# Design review: a nanobody against a HicB-like antitoxin

The target was a bacterial protein containing a HicB-like antitoxin domain of a toxin-antitoxin system.

Target sequence: MKFSMGQRQETIYSYTVLFEPAEEGGYVVHVPSLPGCVTQGETFEEARAMAEDVIQLYIETLKDSGDDVPVERENIIVSRVATKIFA

Starting nanobody, numbered sequentially rather than by an antibody scheme: QVQLQESGGGLVQPGGSLRLSCAASGSTIEDYAVGWYRQDPGKGRELVALIAYFGYIEYAGSVKGRFTISRDNAKNTVYLEMSSLKPEDTAVYYCNAFPARRDSSAGLFWGQGTQVTVSS

All structures and binding effects described here were computed, not measured.

## Variant 1

The binder received Leu50→Asp in CDR2 and Ala100→Leu, Arg101→Leu and Arg102→Lys in CDR3. Leu50 had rested on target Val38, the Ala100 backbone had hydrogen-bonded to target Gln40, Arg101 had grazed target Met50, and Arg102 had formed a salt bridge with target Asp53.

These mutations presumably made the binder inferior to the starting design, which remained the reference. No reliable binding pose emerged, though placing a carboxylate beside a hydrophobic valine may have been costly.

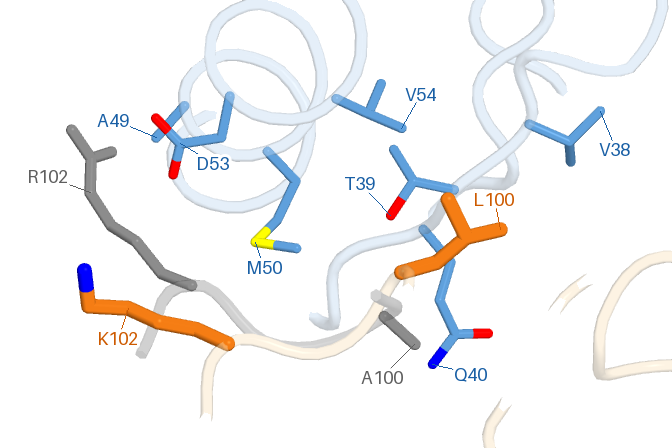
Ala100→Leu and Arg102→Lys near target Gln40 and Asp53, with old side chains gray, new ones orange and target residues blue. These views use one predicted model apiece and draw its polar contacts as dashes; the discussion ignores those that don't recur across predictions.

## Variant 2

Arg102→Val replaced the salt-bridge partner of target Asp53, and Gly107→Leu enlarged a residue that had brushed target Leu57.

The pair was a predicted downgrade to binding. The complex could not be modelled with confidence, but valine's inability to pair with an aspartate offered a plausible reason.

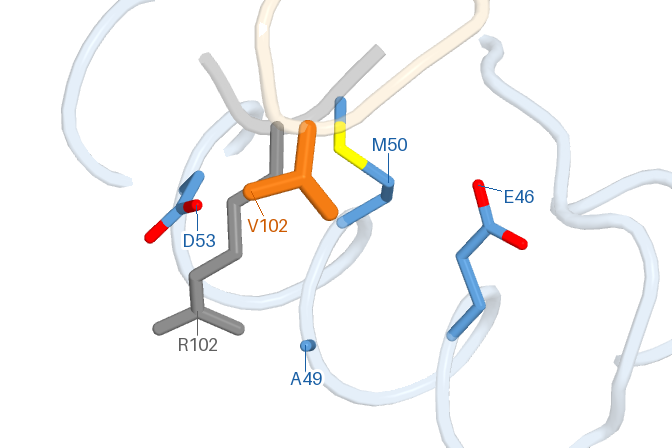
Arg102→Val near target Met50 and Asp53.

## Variant 3

Glu58→Tyr in CDR2 and Leu108→Met in CDR3 changed two residues that had only skimmed target His30 and Thr61, respectively.

This binder was computed to bind far more strongly and became the reference. Met108 packed against target Tyr58, Thr61 and Leu62, while the binder's own Tyr58 found no lasting contact. Binder Leu50 also gained contact with target Gly36, and Phe54 with target Val38 and Thr39. Flexible, unbranched methionine may have fitted the target's helix better than leucine, although neither mutation was tested alone.

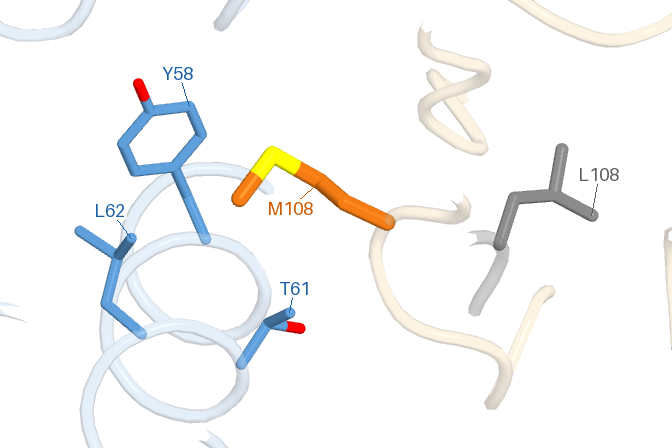
Leu108→Met near target Tyr58, Thr61 and Leu62, with the old binder laid onto the new pose.

## Variant 4

Ala33→Thr in CDR1 accompanied Pro99→Arg, Ala100→Gln and Arg101→Val in CDR3. In the reference, Pro99 lay against target Leu57, and Ala100 met target Val38 while its backbone hydrogen-bonded to target Thr39. Ala33 grazed target Val38, and Arg101 grazed target Met50 and Val54.

Association seemed to improve in the model, and all four mutations were carried forward. Gln100 hydrogen-bonded to target Thr39 and Asp53 and packed against target Val54; the other new residues made little or no contact. Binder Leu50 and Tyr56 lost their packing with target Val38, as did Phe98 with target Cys37. Glutamine's reach across a target strand and helix may have outweighed those losses.

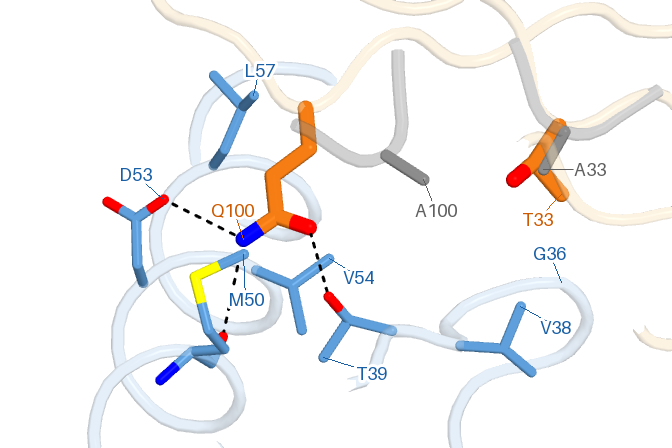
Ala100→Gln and Ala33→Thr near target Val38, Thr39 and Asp53, with the old binder laid onto the new pose.

## Variant 5

The mutations were Ala52→Gly and Phe54→Trp in CDR2, with Arg102→Ser. Ala52 had brushed target Val38, and Phe54 had covered target Val28, Val38, Thr39 and Gln40. Arg102 by then formed salt bridges with target Asp53 and Glu60, hydrogen-bonded to the target's Gln56 and Asp53 backbone, and lay along target Leu57.

Expected binding was weaker than the reference's. Trp54 kept its predecessor's contacts except target Val28, Ser102 held none, and binder Phe98 lost target Tyr58. New contacts from binder Leu47, Leu50 and Tyr53 apparently could not compensate for the missing arginine network.

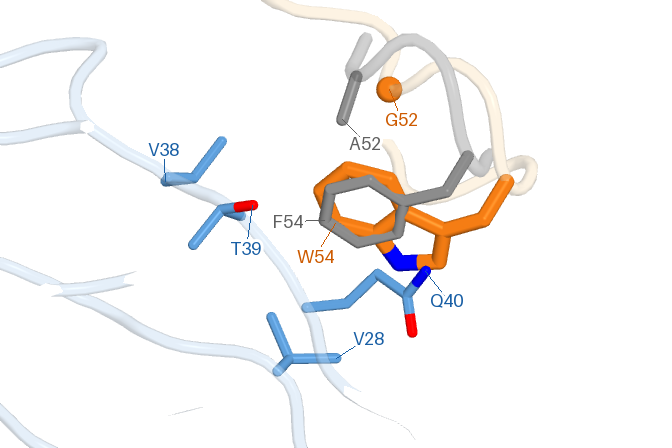
Phe54→Trp and Ala52→Gly near target Val28, Val38, Thr39 and Gln40.

## Variant 6

This variant combined Leu50→Ile, Arg102→Val and Gly107→Asn. Leu50 had rested on target Gly36, Arg102 had bridged target Asp53 and Glu60, and Gly107 had skimmed target Thr61.

The combination was expected to weaken binding greatly. Ile50 preserved the glycine contact, but Val102 only grazed target Asp53 and Asn107 found no steady partner. The lost salt bridges were the likeliest cause, since valine has neither arginine's charge nor its length.

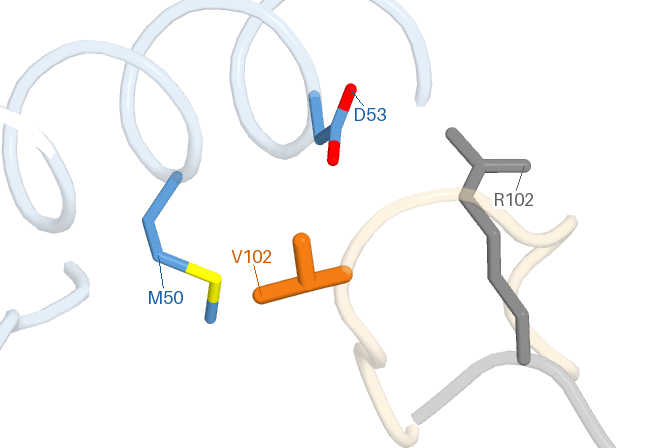
Arg102→Val near target Met50 and Asp53, with the old binder laid onto the new pose.

## Variant 7

Leu50→Tyr and Phe54→Tyr altered the residues lying on target Gly36 and on the strand surface around target Val38. Arg99→Glu reversed a charge in light contact with target Leu57.

Together they made a binder predicted to be far inferior to the reference, with no dependable pose. Crowding at position 50 or added negative charge near the target's acidic helix could have contributed.

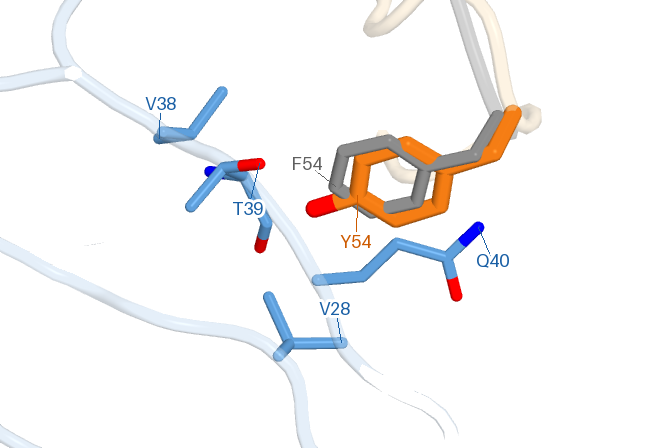
Phe54→Tyr near target Val28, Val38, Thr39 and Gln40, with the variant laid onto the reference pose.

## Variant 8

Phe98→Lys replaced a CDR3 ring nestled among target Val54, Leu57 and Tyr58. Arg102→Met removed the charge facing target Asp53 and Glu60.

This amounted to a large downgrade in predicted binding, and the binder could not be placed reliably. Both changes plausibly mismatched the helix, offering a charge to its hydrophobic patch and a nonpolar chain to its acidic one.

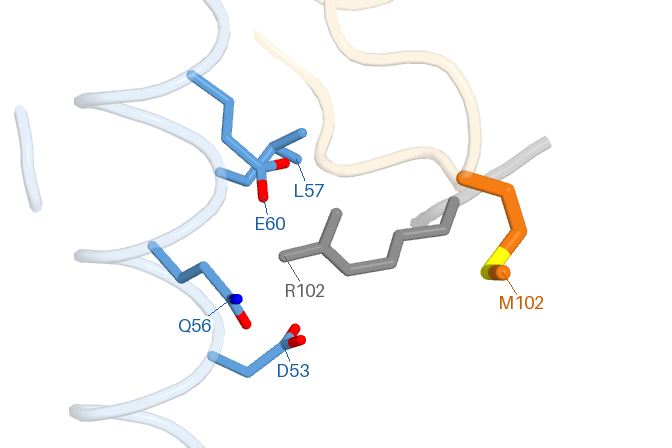
Arg102→Met near target Asp53, Gln56, Leu57 and Glu60, with the variant laid onto the reference pose.

## Variant 9

Tyr56→Glu removed a CDR2 ring from target Val28 and His30, while Phe98→Tyr added a hydroxyl to the ring against target Val54, Leu57 and Tyr58.

This binder was computed to bind far more weakly than the reference. Glu56 only brushed target Val28. Tyr98 gained a hydrogen bond to the target's Val54 backbone but lost packing with target Tyr58, suggesting that the polar contact did not repay the aromatic packing lost at both sites.

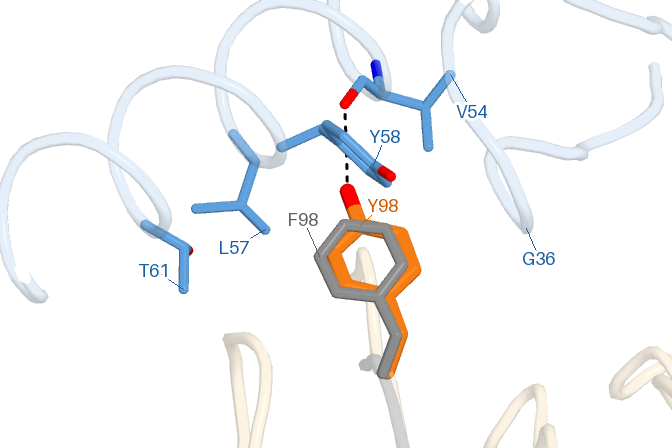
Phe98→Tyr near target Val54, Leu57 and Tyr58.

## Variant 10

The binder received Tyr53→Gln, Phe98→Gln, Arg99→Phe and Gln100→Val. Tyr53 had grazed target Thr39 and Met50, and Arg99 target Leu57. Phe98 had occupied the hydrophobic helix patch, while Gln100 had linked target Thr39 and Asp53.

Modelled association deteriorated sharply, and the pose shifted. Gln98 hydrogen-bonded to the target's Gly36 backbone instead of packing on the helix, and Val100 met target Met50, Asp53 and Val54 without hydrogen bonds. Gln53 and Phe99 made little or no contact, while binder Tyr37 and Arg102 lost bonds to the target backbone. Exchanging the polar and nonpolar roles of positions 98 and 100 probably suited neither site.

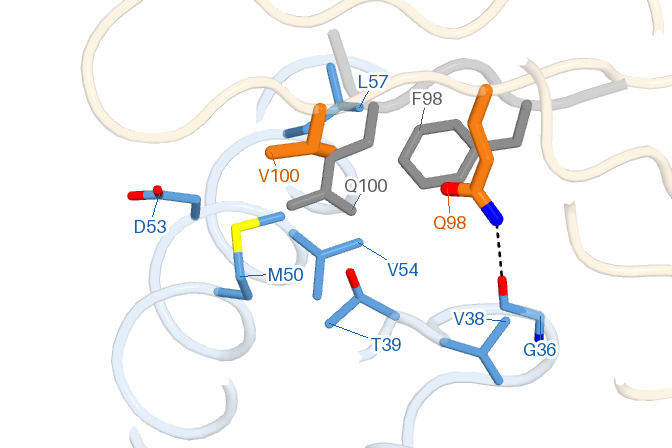
Gln100→Val and Phe98→Gln near target Gly36, Thr39, Asp53 and Val54.

## Variant 11

Leu50→Ala and Tyr56→Ile shrank the side chains lying on target Gly36 and on target Val28 and His30. Gly107→Arg added a long, charged one where glycine had skimmed target Thr61.

Binding was expected to be far weaker than the reference's. Arg107 gained a hydrogen bond to target Thr61 and a salt bridge with target Asp64. However, Ala50 only grazed target Val38, Ile56 traded target His30 for Gln40, and the unchanged Phe54 lost most of its packing. The new polar contacts apparently counted for less than CDR2's fit on the strands.

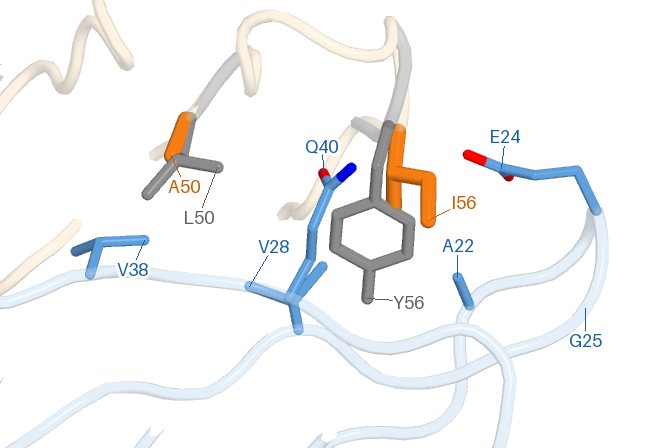
Tyr56→Ile and Leu50→Ala near target Val28, Val38 and Gln40, with the old binder laid onto the new pose.

## Variant 12

Tyr53→Phe, Phe54→Ser and Phe98→Leu changed three aromatic residues. Tyr53 had lightly touched target Thr39 and Met50, whereas Phe54 had covered the target's strands and Phe98 its helix.

These mutations presumably left the binder far inferior to the reference. In a shifted pose, Phe53 made no steady contact, Ser54 brushed target Gln40, and Leu98 retained only target Val54. Binder Tyr37, Leu50 and Tyr56 also lost contacts, suggesting that the two original phenylalanines helped seat the wider interface.

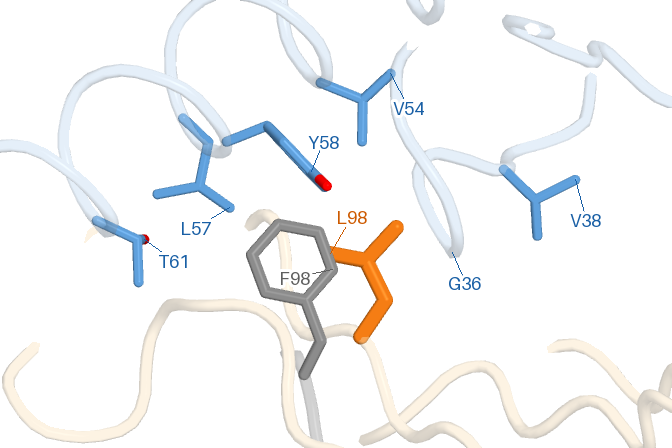
Phe98→Leu near target Val54, Leu57 and Tyr58.

## Variant 13

Gln100→Leu removed the amide that had bonded to target Thr39 and Asp53. Met108→Val shortened the side chain resting on target Tyr58.

The pair was expected to weaken binding substantially. Leu100 kept only the packing with target Val54, Val108 met target Thr61 instead of Tyr58, and binder Phe98 lost target Leu57. Hydrophobicity alone seemed a poor substitute for glutamine's hydrogen bonds and methionine's reach, though the two effects could not be separated.

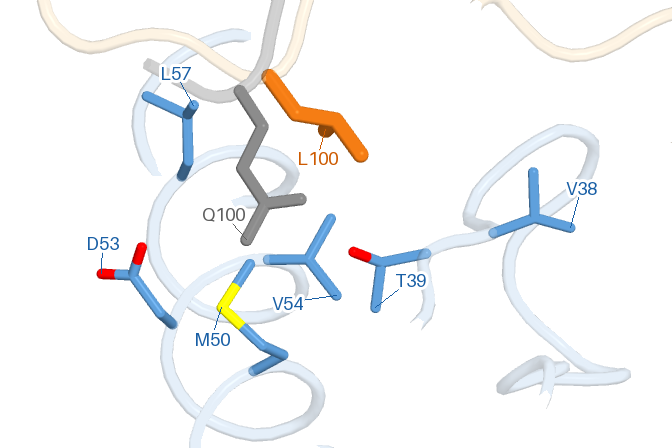
Gln100→Leu near target Thr39, Asp53 and Val54.

## Variant 14

Thr33→Ile, Tyr56→Leu and Gln100→Ser were combined with the reversion Met108→Leu. Thr33 had grazed target Gly36 and Val38, and Tyr56 had covered target Val28 and His30. Gln100 had linked target Thr39 and Asp53, and Met108 had rested on target Tyr58.

The set was a major predicted downgrade and gave no trustworthy pose. Serine was probably too short to span glutamine's partners, but any of the mutations could have contributed.

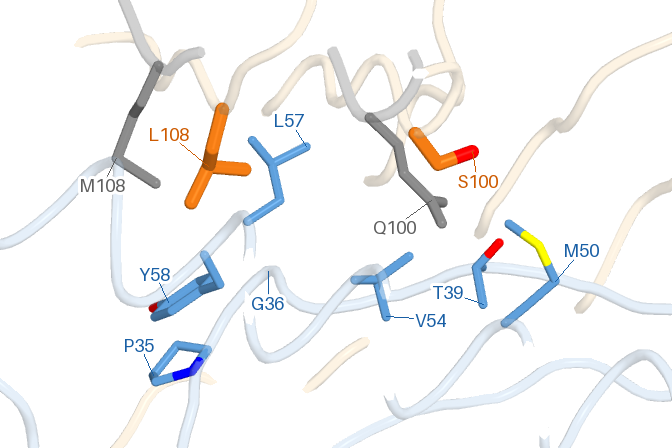
Gln100→Ser and Met108→Leu near target Thr39, Val54 and Tyr58.

## Variant 15

Phe54→Thr and Arg102→Ser put small hydroxyl residues in place of the ring over target Val28 and Val38 and the charge between target Asp53 and Glu60.

This binder was calculated to bind much more weakly than the reference. Its placement was uncertain, but shortening both side chains plausibly loosened its hold on the strands and the helix at once.

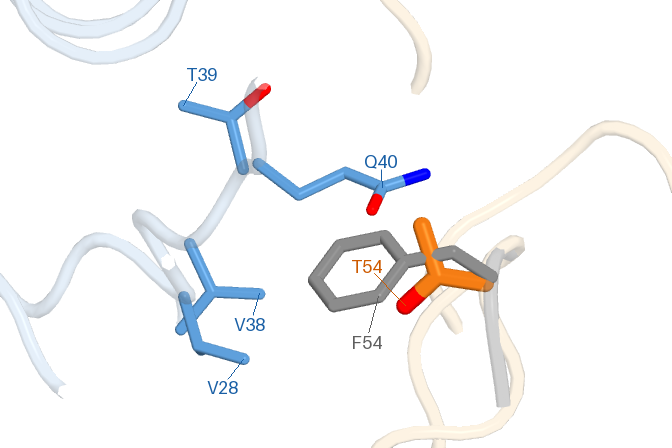
Phe54→Thr near target Val28, Val38, Thr39 and Gln40, with the variant laid onto the reference pose.

## Variant 16

Phe98→Asn took the ring away from target Val54, Leu57 and Tyr58, and Gln100→Tyr introduced one where glutamine had bonded to target Thr39 and Asp53.

Association seemed to deteriorate severely in the model, which settled on no convincing pose. Asparagine was probably too small and polar for the hydrophobic patch, and a rigid tyrosine may not have reproduced glutamine's bonding geometry.

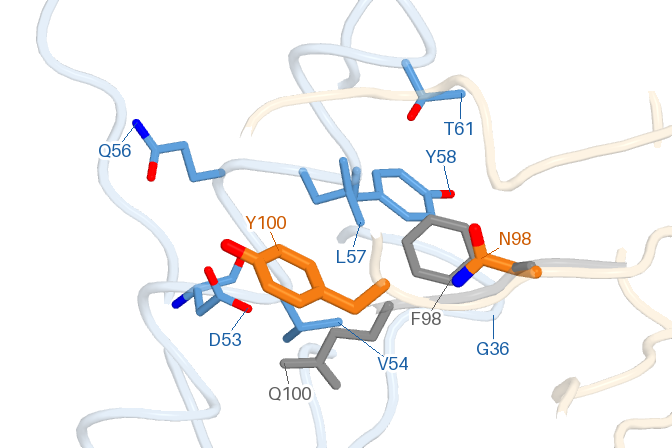
Gln100→Tyr and Phe98→Asn near target Asp53, Val54, Leu57 and Tyr58, with the variant laid onto the reference pose.

## Variant 17

Thr33→Ile, Gln100→Ser and Met108→Leu recurred, changing the residues beside target Val38, Asp53 and Tyr58, respectively. They were joined by Tyr53→Arg, where tyrosine had skimmed target Thr39 and Met50.

Expected binding was far weaker than the reference's, and no contacts could be assigned confidently. Because binder Tyr56 was intact here, the resemblance to variant 14 cast suspicion on the three shared mutations without singling one out.

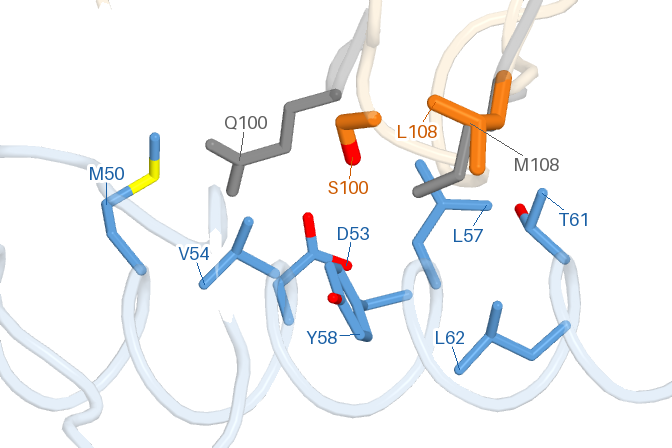
Gln100→Ser and Met108→Leu near target Asp53, Val54 and Tyr58, with the variant laid onto the reference pose.

## Variant 18

The mutations were Leu50→Lys, Phe54→Ile, Phe98→Arg and Gly107→Leu. The original residues had, in order, rested on target Gly36, covered the strands, occupied the hydrophobic helix patch and brushed target Thr61.

The combination was expected to weaken binding greatly. No reliable pose was found, although burying charges at positions 50 and 98, both of which had faced uncharged residues, was a likely penalty.

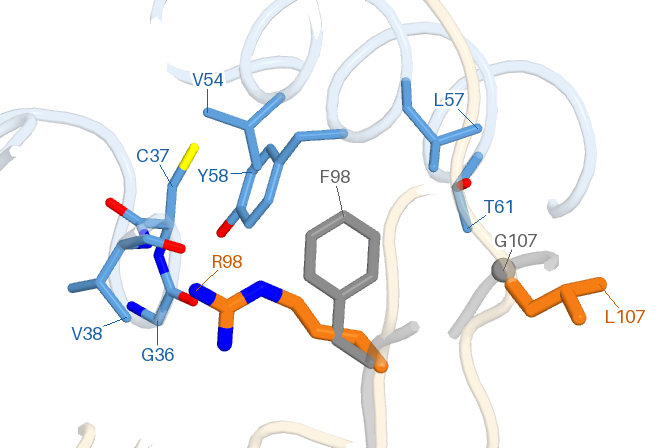
Phe98→Arg and Gly107→Leu near target Val54, Leu57, Tyr58 and Thr61, with the variant laid onto the reference pose.

## Variant 19

Glu30→Ser and Tyr32→Leu in CDR1 were combined with Ser105→Asp in CDR3. None of the original residues had made steady contact with the target.

The mutations made a binder predicted to be superior to the reference, and they were kept. The new residues made no steady contact either, so direct contacts did not explain the gain.

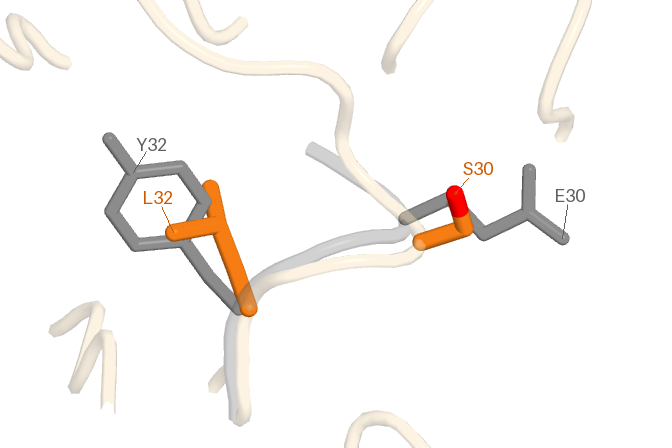
Glu30→Ser and Tyr32→Leu, with no target residue close enough to be drawn.

## The best design and what the predictions favored

Variant 19 was the best design, combining its own mutations with those of variants 3 and 4. Its interface was modelled with confidence, and its predicted binding was far better than the starting nanobody's.

Final sequence: QVQLQESGGGLVQPGGSLRLSCAASGSTISDLTVGWYRQDPGKGRELVALIAYFGYIYYAGSVKGRFTISRDNAKNTVYLEMSSLKPEDTAVYYCNAFRQVRDSDAGMFWGQGTQVTVSS

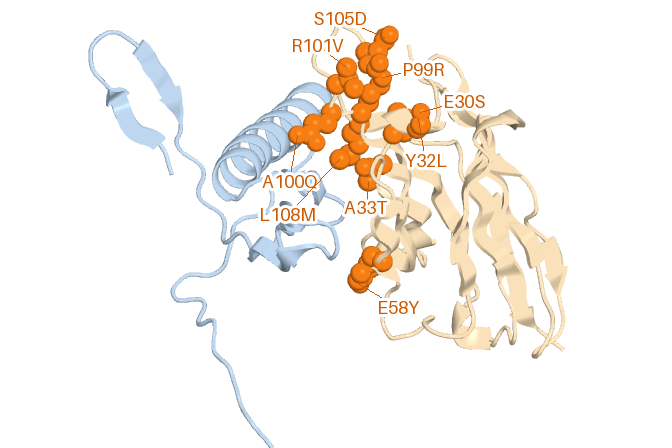
The final complex, with the target pale blue, the binder pale orange and side chains that differ from the start shown as orange spheres.

Against the target's helix, the predictions favored a CDR3 that matched both hydrophobic and acidic surfaces. A nonpolar ring, Phe98, lay on target Val54, Leu57 and Tyr58, supported by flexible Met108 on target Tyr58 and Thr61 and by Ala106 on target Leu57. A long amide, Gln100, linked target Thr39 to Asp53, and positively charged Arg102 paired with target Asp53 and Glu60.

Against the strands, they favored aromatic CDR2 residues: Phe54 over target Val28, Thr39 and Gln40, Tyr56 over target Val28 and His30, and Tyr53 hydrogen-bonded to target Thr39. At the adjoining loop, Leu50 covered target Gly36 and framework Tyr37 bonded to the target's Pro35 backbone.

Every variant carried several mutations, so these preferences remained inferences. On that basis, the predictions favored keeping the rings at binder positions 54, 56 and 98, glutamine at 100, arginine at 102 and methionine at 108. They argued against charges at 50 or 98, short or neutral residues at 102, and trading established packing for new polar contacts.